The target is a thioesterase domain-containing protein from Actinomycetota.

Target sequence: MMTDQVSAEAINAMLRHEFPEISYRCAEIGDRRAIAAYEIAPIDLRPGGYVSGPTQFALADAALWFATFAALGRIEPMALTSDLSIRFLRPATGHDLRCSATIDILTHRRALGTCTVWSSEQPDMITAIAHGSYALPGDVR

Starting minibinder sequence: GDRRTRGRIDIDDPDDPFGPFDASKLLKKFANRLGPDARLESISLRFVRDPRTNRLKVILEFSFDQ

Folding the sequences together gives this model.
């Protein structure tokens, strides 16, 4: 992949600097695609040890944001969620949650994409699917 | 069981931005009140402009299966 200005390292540096309270990270950047990762903490667990749905929802938002940067070819922190919908398919377990996002349509105003969520312990078992969009700054090049 | 609980929360012109992270925190608390067997089936969040007031509105919708 030949995106000289967008990498997982660059995104994670931006997160540490501008959003130090955020605990998820970018694990991978590809062609209009990204993987977000999150180390599950006790606050994310339901009674009985399953990963909460809302944690997966927040991670899908992060993945879509990073995939938007990949599609733009630049890190754009002013890209903002416009909508996000998630459906939960299976209970999630484990300690390392992942979400892959792909941008399906990019216009000058919007990036639209889809996501899949899984736990690293069971990488073949998709726990949720999502779709959504990011609104792009309207008058920037 | 076999019960579904559905909900919608409209947030008109929020003082602070309300996004998926904020929705995550809110829905964790709600799920705990429904009990340990409640499972989220879906969540959606969208921003709209209210045509009556011309204010920004956040619509959060969700469904639990028990």
């Amino acid at each position: 992949m030949m995106t000289d200005q967008v990498s997982a390292e660059a995104i994670n540096a931006m997160l540490r600097h501008e959003f130090p309270e955020i605990s998820y990270r970018c694990a991978e950047i590809g062609d209009r695609r990204a993987i977000a990762a999150y180390e599950i903490a006790p606050i994310d667990l339901r009674p009985g040890g399953y990963v909460s749905g809302p944690t997966q929802f927040a991670l899908a938002d992060a993945a879509l944001w990073f995939a938007t940067f990949a599609a733009l070819g630049r890190i754009e922190p002013m890209a903002l969620t416009s909508d996000l919908s998630i459906r939960f398919l299976r209970p999630a377990t484990g300690h390392d949650l992942r979400c892959s996002a792909t941008i399906d349509i990019l216009t000058h105003r919007r990036a639209l994409g889809t996501c899949t969520v899984w736990s690293s312990e069971q990488p073949d078992m998709i726990t949720a699917i999502a779709h959504g969009s990011y609104a792009l700054p309207g008058d920037v090049r | 069981g076999d019960r579904r609980t559905r909900g919608r929360i409209d947030i008109d012109d929020p003082d602070d931005p309300f996004g998926p992270f904020d929705a995550s925190k809110l829905l964790k608390k709600f799920a705990n009140r429904l009990g340990p067997d409640a499972r989220l089936e879906s969540i959606s969040l969208r921003f709209v402009r209210d045509p009556r007031t011309n204010r920004l509105k956040v619509i959060l919708e969700f469904s639990f299966d028990q």

All structures and outcomes here are computed, not measured, with each effect drawn from comparing predicted interfaces.

## Design 1

The edits are p.Pro17Gly/p.Lys28Arg. Binder loop residue Pro17 has no lasting contact, while helix residue Lys28 salt-bridges target Asp44, hydrogen-bonds to Thr55 and touches Pro54. Carrying these edits, the binder is predicted to attach more firmly, and it becomes the current lead.

Arg28 keeps those contacts and adds target Ile43, perhaps through its broader guanidinium group, though either edit could explain the gain. The binder's strand gains packing against target Pro54 and Phe57, while binder Ser24 loses a hydrogen bond.

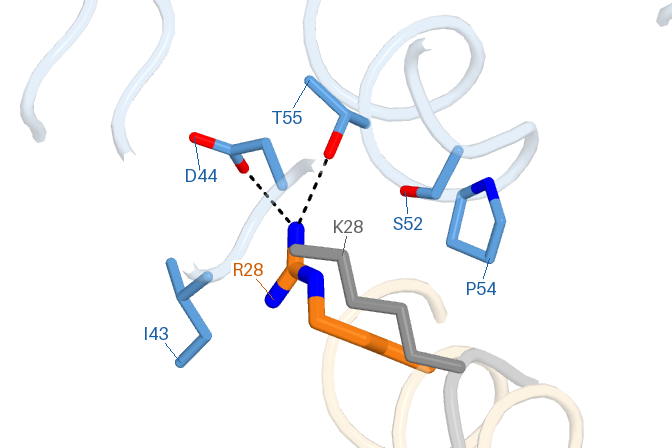
The p.Lys28Arg edit, old side chain gray and new orange, with target Ile43, Asp44, Pro54 and Thr55 in blue. Dashes in these pictures mark polar contacts in a single prediction; only those that persist from model to model count as bonds in the text.

## Design 2

In the binder's helix, p.Pro20Tyr/p.Ser24Ile replaces a proline nestled against target Phe57, Asp61, Thr81 and Leu84, and a serine touching Pro54. With these edits, predicted binding goes down.

Tyr20 retains only target Asp61 and Thr81, and Ile24 meets Phe57 instead of Pro54. A compact proline may fit this patch better than a long aromatic.

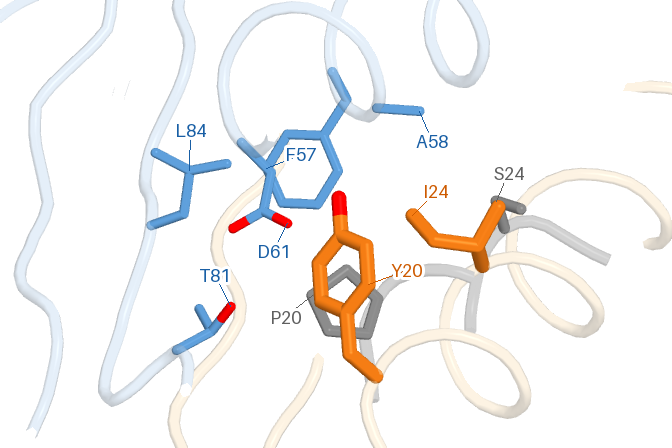
The p.Pro20Tyr/p.Ser24Ile edits near target Phe57, Asp61 and Thr81, with the old binder overlaid on the new pose.

## Design 3

Next is p.Phe18Leu/p.Leu45Met. Binder Phe18, in a loop, hydrogen-bonds through its backbone to target Arg141; strand residue Leu45 touches target Phe57 and pairs backbones with Leu84. With both included, the binder is expected to track the current lead closely, and neither is kept.

Leu18 loses its bond, but Met45 preserves leucine's contacts, suggesting that a flexible hydrophobic substitute fits there.

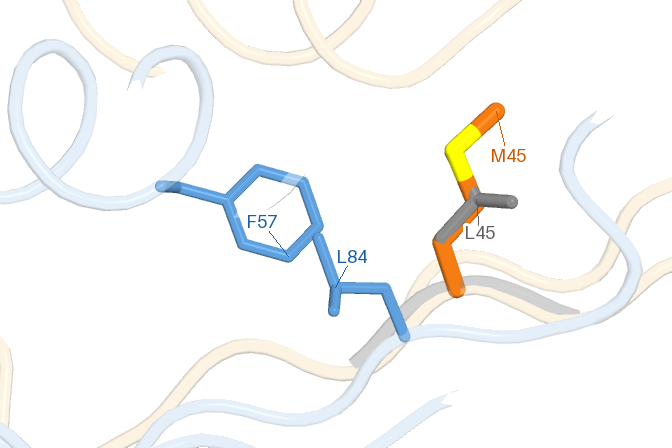
The p.Leu45Met edit beside target Phe57 and Leu84.

## Design 4

The pair p.Ala23Leu/p.Arg49Lys changes a helix alanine grazing target Phe57 and a strand arginine grazing target Val140 and Arg141. For this binder, the pair hinders predicted binding.

Leu23 reaches target Asp61, the binder shifts, and its Pro20 trades target Phe57, Asp61 and Thr81 for Trp65. Added bulk may lever the helix out of place.

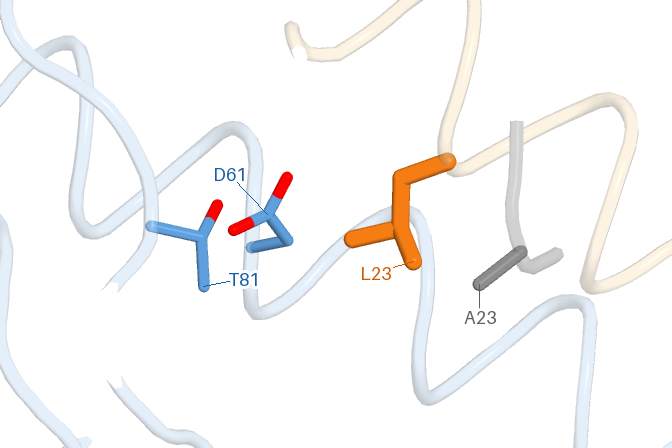
The p.Ala23Leu edit near target Asp61 and Thr81, with the old binder overlaid on the new pose.

## Design 5

Both edits in p.Pro20Asp/p.Ala31Pro lie in the helix. Pro20 occupies the patch around target Phe57, and the Ala31 backbone bonds to target Arg46. All told, this variant is predicted to bind far more weakly.

Neither new residue holds a contact, and binder Gly35 also releases target Arg46. Aspartate may be repelled by target Asp61, while proline at 31 may distort the helix.

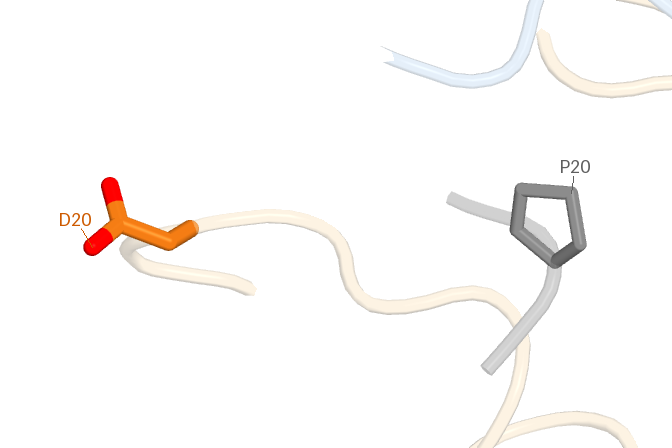
The p.Pro20Asp edit, with the old binder overlaid on the new pose and no target residue near enough to draw.

## Design 6

Here p.Phe18Glu/p.Arg46Tyr alters the loop residue bonded to target Arg141 and a strand arginine that skims target Ser82 and Asp83. Carrying these edits, the binder is expected to attach far less firmly.

Tyr46 rests against target Asp83, but Glu18 loses the loop's bond and the binder moves, pulling Pro20 off most of its patch. Phe18 may help position the helix, though its role is not isolated.

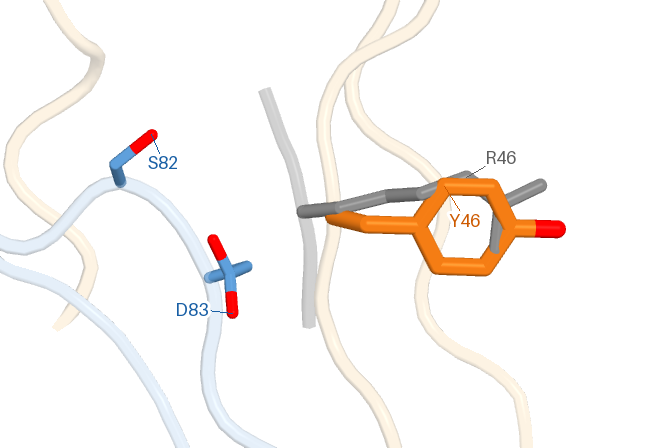
The p.Arg46Tyr edit beside target Ser82 and Asp83.

## Design 7

The edits p.Leu27Phe/p.Leu45Asn replace the helix leucine on target Pro54 and the strand leucine at target Phe57 and Leu84. What happens to computed binding is that it drops sharply.

Phe27 adds target Phe57, and Asn45 adds a hydrogen bond to the target Leu84 backbone, yet the binder shifts and Pro20 leaves most of its partners. A crowding ring or a polar amide in hydrophobic surroundings could be responsible.

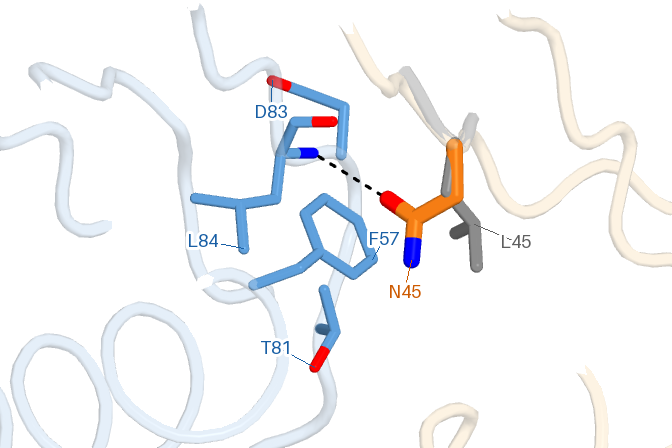
The p.Leu45Asn edit among target Phe57, Thr81, Asp83 and Leu84.

## Design 8

With p.Pro20Val/p.Ile43Pro, the proline on the target's Phe57 patch changes alongside binder Ile43, a strand residue touching target Pro54, Phe57, Ile86 and Phe88 and pairing backbones with Ile86. As long as both are included, the binder is predicted to fall far short of the current lead.

No reliable placement emerges, so new contacts cannot be read. Proline lacks the amide hydrogen used in strand pairing, a plausible cause.

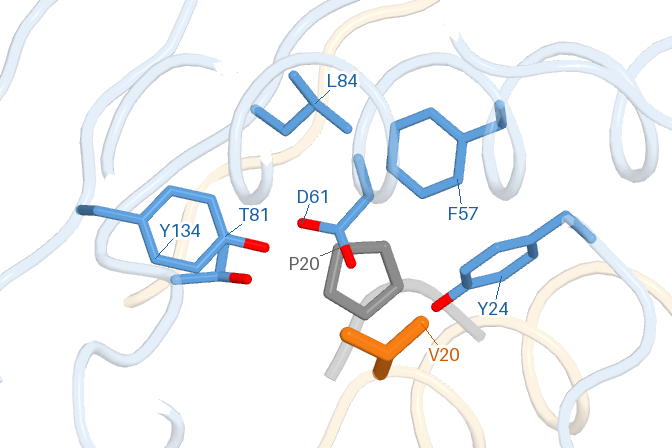
The p.Pro20Val edit, superimposed on the earlier pose, near target Phe57, Asp61, Thr81 and Leu84.

## Design 9

In p.Phe21Gln/p.Gly35Asn, the old helix phenylalanine brushes target Tyr24 and Ala58, and the loop glycine's backbone bonds to target Arg46. For this binder, the pair is roughly neutral for predicted binding and is not kept.

Gln21 hydrogen-bonds to target Asp61 and the Ala58 backbone, but binder positions 31 and 35 lose their bonds to target Arg46. Gains and losses may cancel.

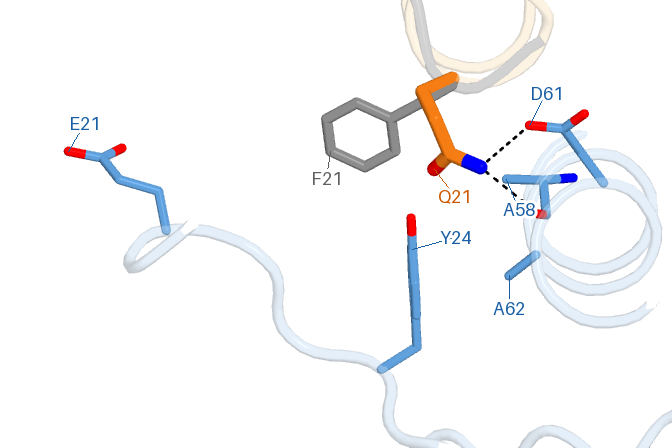
The p.Phe21Gln edit near target Tyr24, Ala58 and Asp61.

## Design 10

The edits p.Asp16Pro/p.Glu41Ile remove acidic residues that bond through their backbones: loop Asp16 to target Arg141, and strand Glu41 to target Phe88. All told, the variant is predicted to bind more strongly, and it becomes the current lead.

Ile41 keeps the pairing and Pro16 has no lasting contact, so contacts do not explain the gain. Proline may stiffen the loop, and β-branched isoleucine generally favors strands.

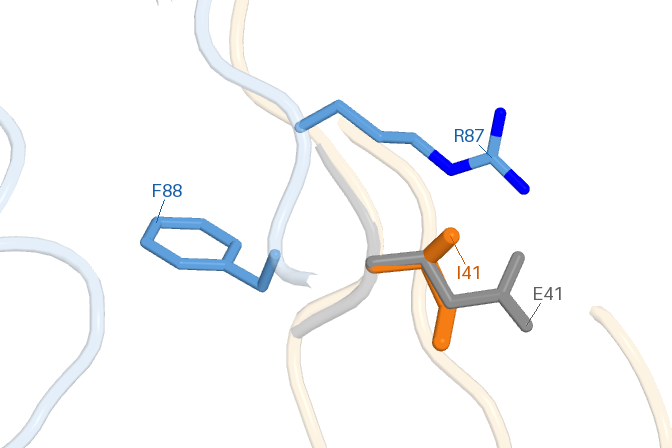
The p.Glu41Ile edit beside target Arg87 and Phe88.

## Design 11

Next, p.Ala23Pro/p.Asp37Glu changes a helix residue just reaching target Phe57 and a loop residue just reaching target Arg46. Carrying these edits, the binder is modelled as attaching far less firmly.

Pro23 presses on target Phe57 while binder Pro20 loses that residue and Thr81; Glu37 holds no contact. A proline further into the helix probably distorts it.

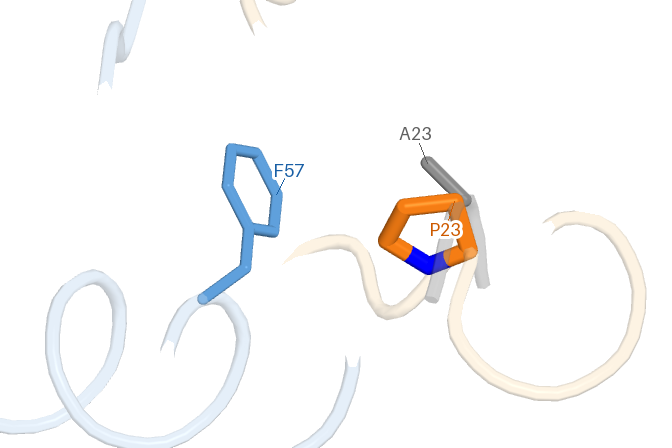
The p.Ala23Pro edit beside target Phe57.

## Design 12

The pair p.Leu27Trp/p.Ser42Asp replaces the helix leucine on target Pro54 and a strand serine lightly touching target Ile86, Arg87 and Phe88. With this pair, predicted binding goes down steeply.

Trp27 adds target Phe57 and Asp42 lies against target Arg87, so contacts alone do not explain the drop. Tryptophan may be too large here, and aspartate is a poor strand former.

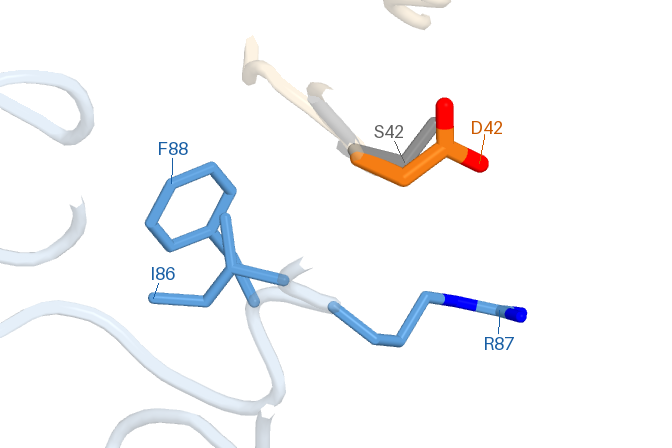
The p.Ser42Asp edit alongside target Ile86, Arg87 and Phe88.

## Design 13

The edits are p.Ala38Phe/p.Leu40Ile. The backbone of binder loop residue Ala38 bonds to target Arg46, and strand Leu40 contacts target Gly53, Pro54 and Phe88. With both included, the binder is expected to roughly match the current lead, which stays.

Phe38 keeps the bond, and Ile40 gives up only target Gly53. A backbone contact and a conservative swap plausibly leave little changed.

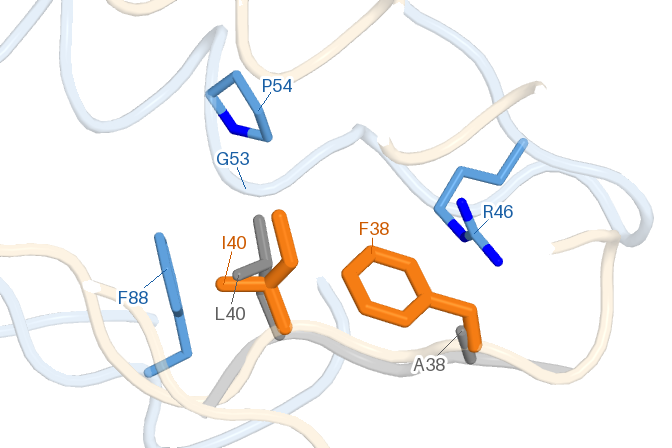
The p.Ala38Phe/p.Leu40Ile edits with target Arg46, Gly53, Pro54 and Phe88.

## Design 14

Along the strand, p.Leu45Val/p.Arg49Ala shortens the leucine at target Phe57 and Leu84 and the arginine now resting on target Val140. For this binder, the edits are computed to hinder binding.

Val45 keeps its contacts and adds packing with target Leu84, but Ala49 loses touch, and binder Pro20 leaves target Phe57 and Leu84. Shorter side chains may seat the binder less well.

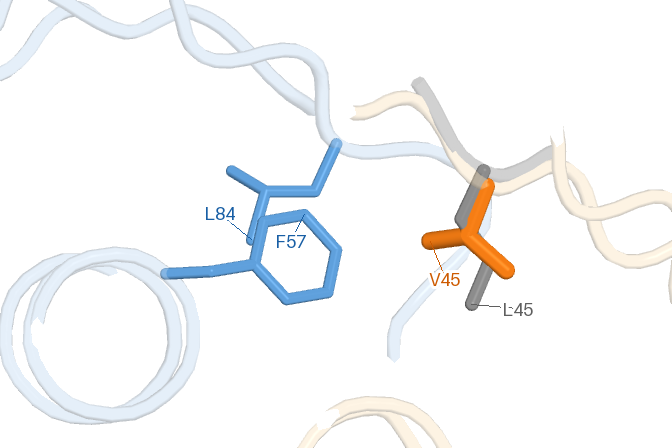
The p.Leu45Val edit beside target Phe57 and Leu84.

## Design 15

Also in the strand, p.Ile41Val/p.Ser44Phe changes the residue paired with target Phe88 and the serine against target Ser85. All told, this variant is predicted to bind more weakly.

Val41 keeps the pairing and Phe44 adds target Leu84, while binder Leu27 loses target Pro54. That lost packing may outweigh the new contact.

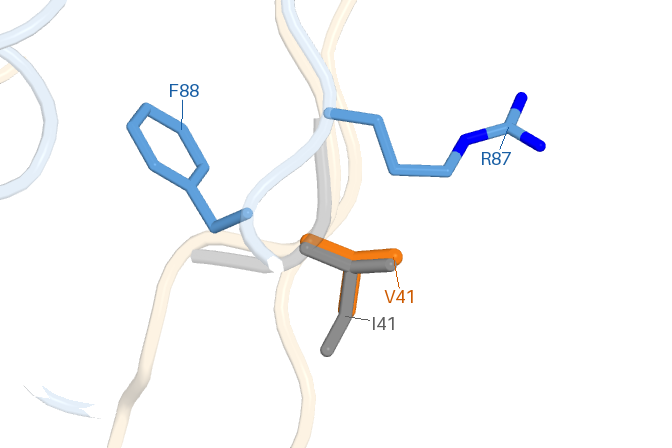
The p.Ile41Val edit beside target Arg87 and Phe88.

## Design 16

The pair p.Ser24Met/p.Leu45Asn replaces the helix serine on target Pro54 and the strand leucine at target Phe57 and Leu84. Carrying it, the binder is predicted to attach much less firmly.

Met24 spreads over target Pro54, Thr55 and Ala58, and Asn45 retains leucine's contacts. As in design 7, burying a polar amide against target Phe57 may be costly even when contacts persist.

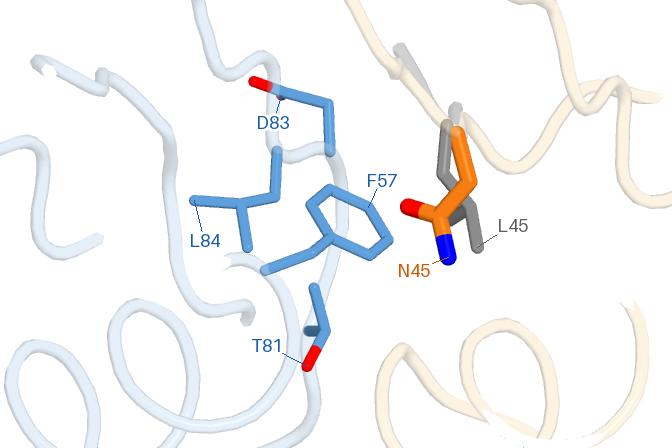
The p.Leu45Asn edit with target Phe57, Thr81, Asp83 and Leu84.

## Design 17

In the helix, p.Pro20Tyr/p.Ser24Val changes the proline on the target's Phe57 patch and the serine on target Pro54. What happens to modelled binding is that it falls.

Tyr20 reaches target Phe57, Asp61 and Thr81 but misses Leu84, and Val24 only grazes target Ala58. Binder Phe18 and Phe47 also lose contacts. Again, tyrosine seems to fit less well than proline.

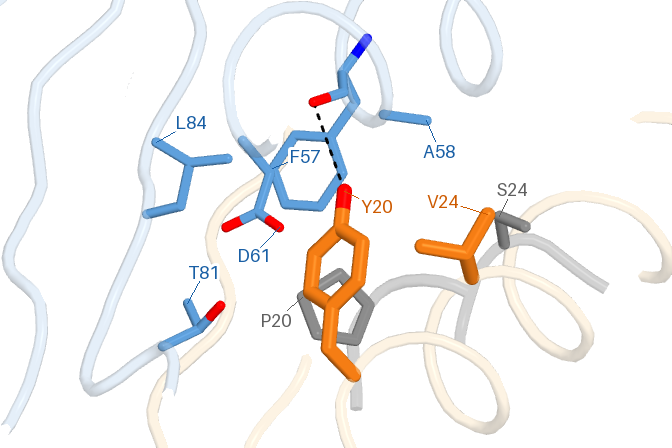
The p.Pro20Tyr/p.Ser24Val edits near target Phe57, Ala58, Asp61 and Thr81, with the old binder overlaid on the new pose.

## Design 18

The edits p.Phe21Gln/p.Ala31Leu alter helix residues with only glancing contacts: Phe21 with target Tyr24 and Ala58, and Ala31 with target Arg46. As long as both are included, the binder is expected to outbind the current lead, and it takes that place.

Gln21 settles against target Tyr24 and Ala58, hydrogen-bonding to Asp61 and the Ala58 backbone, while Leu31 covers target Pro54. Unlike in design 9, binder Gly35 keeps its bond, which may let glutamine's bonds pay off; leucine could also contribute.

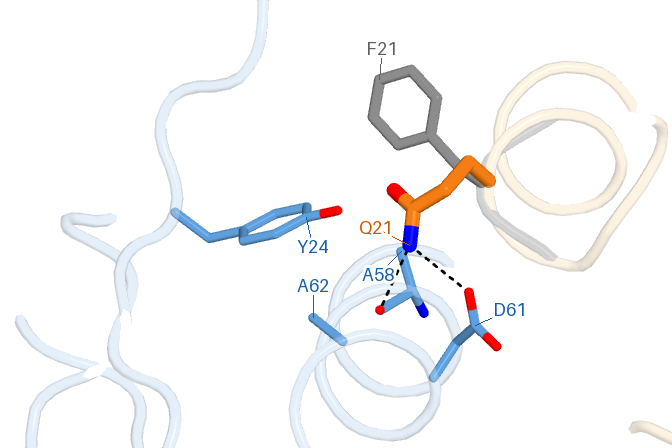
The p.Phe21Gln edit among target Tyr24, Ala58, Asp61 and Ala62.

## Design 19

In p.Ser24Gly/p.Ser42Gly, the old helix serine touches target Pro54 and bonds to its backbone, while the strand serine skims target Ile86, Arg87 and Phe88. For this binder, the pair is predicted to be about neutral for binding and is not kept.

Both glycines make only faint contact. Binder Gln21 loses its hydrogen bonds, but Ser44 gains one to target Ser85 and Leu45 meets target Phe57, possibly compensating.

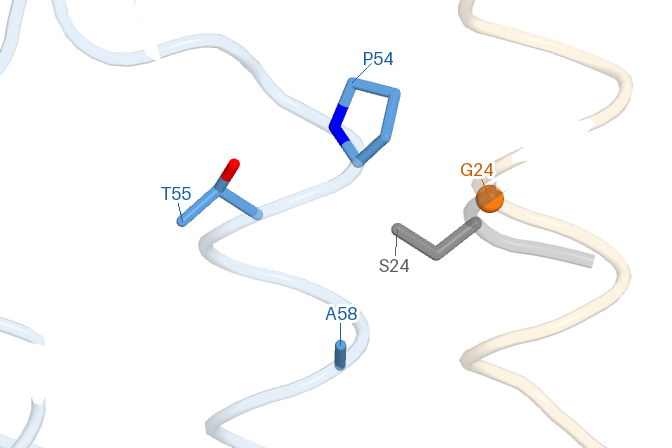
The p.Ser24Gly edit near target Pro54, Thr55 and Ala58.

## What the predictions favor

The best overall is design 18, predicted to bind far better than the start. It carries p.Asp16Pro/p.Pro17Gly/p.Phe21Gln/p.Lys28Arg/p.Ala31Leu/p.Glu41Ile.

Final sequence: GDRRTRGRIDIDDPDPGFGPQDASKLLRKFLNRLGPDARLISISLRFVRDPRTNRLKVILEFSFDQ

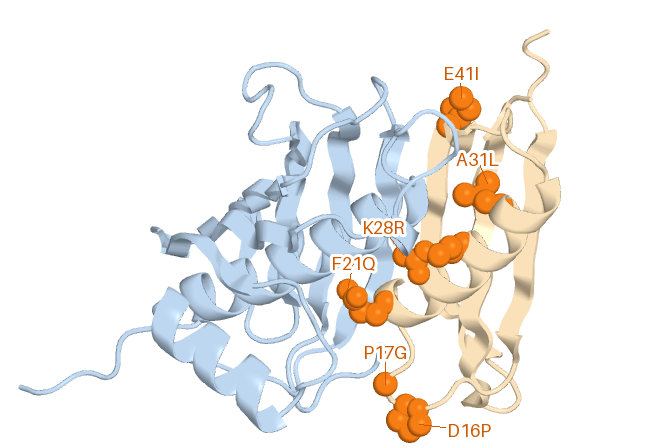
The final complex, target pale blue and binder pale orange, with side chains that differ from the start as orange spheres.

Because edits come in pairs, single-residue preferences remain inferences. The predictions favor a binder strand whose positions 41, 43 and 45 pair backbones with target Phe88, Ile86 and Leu84. Hydrophobic side chains suit it: leucine or isoleucine at 40, isoleucine at 41 and 43, and leucine or methionine at 45. In the preceding loop, the backbones of Gly35 and residue 38 hold target Arg46.

On the helix, they favor compact Pro20 against target Phe57, Asp61, Thr81 and Leu84, and hydrogen-bonding Gln21 beside target Ala58 and Asp61. They also favor a small residue at 23, leucines at 27 and 31 over target Pro54, and positively charged Arg28 facing target Asp44.

They disfavor replacing binder Pro20, placing proline at 23, 31 or 43, large aromatics at 27, and asparagine at 45. Extra contacts alone do not ensure better predicted binding, especially when Pro20 is displaced.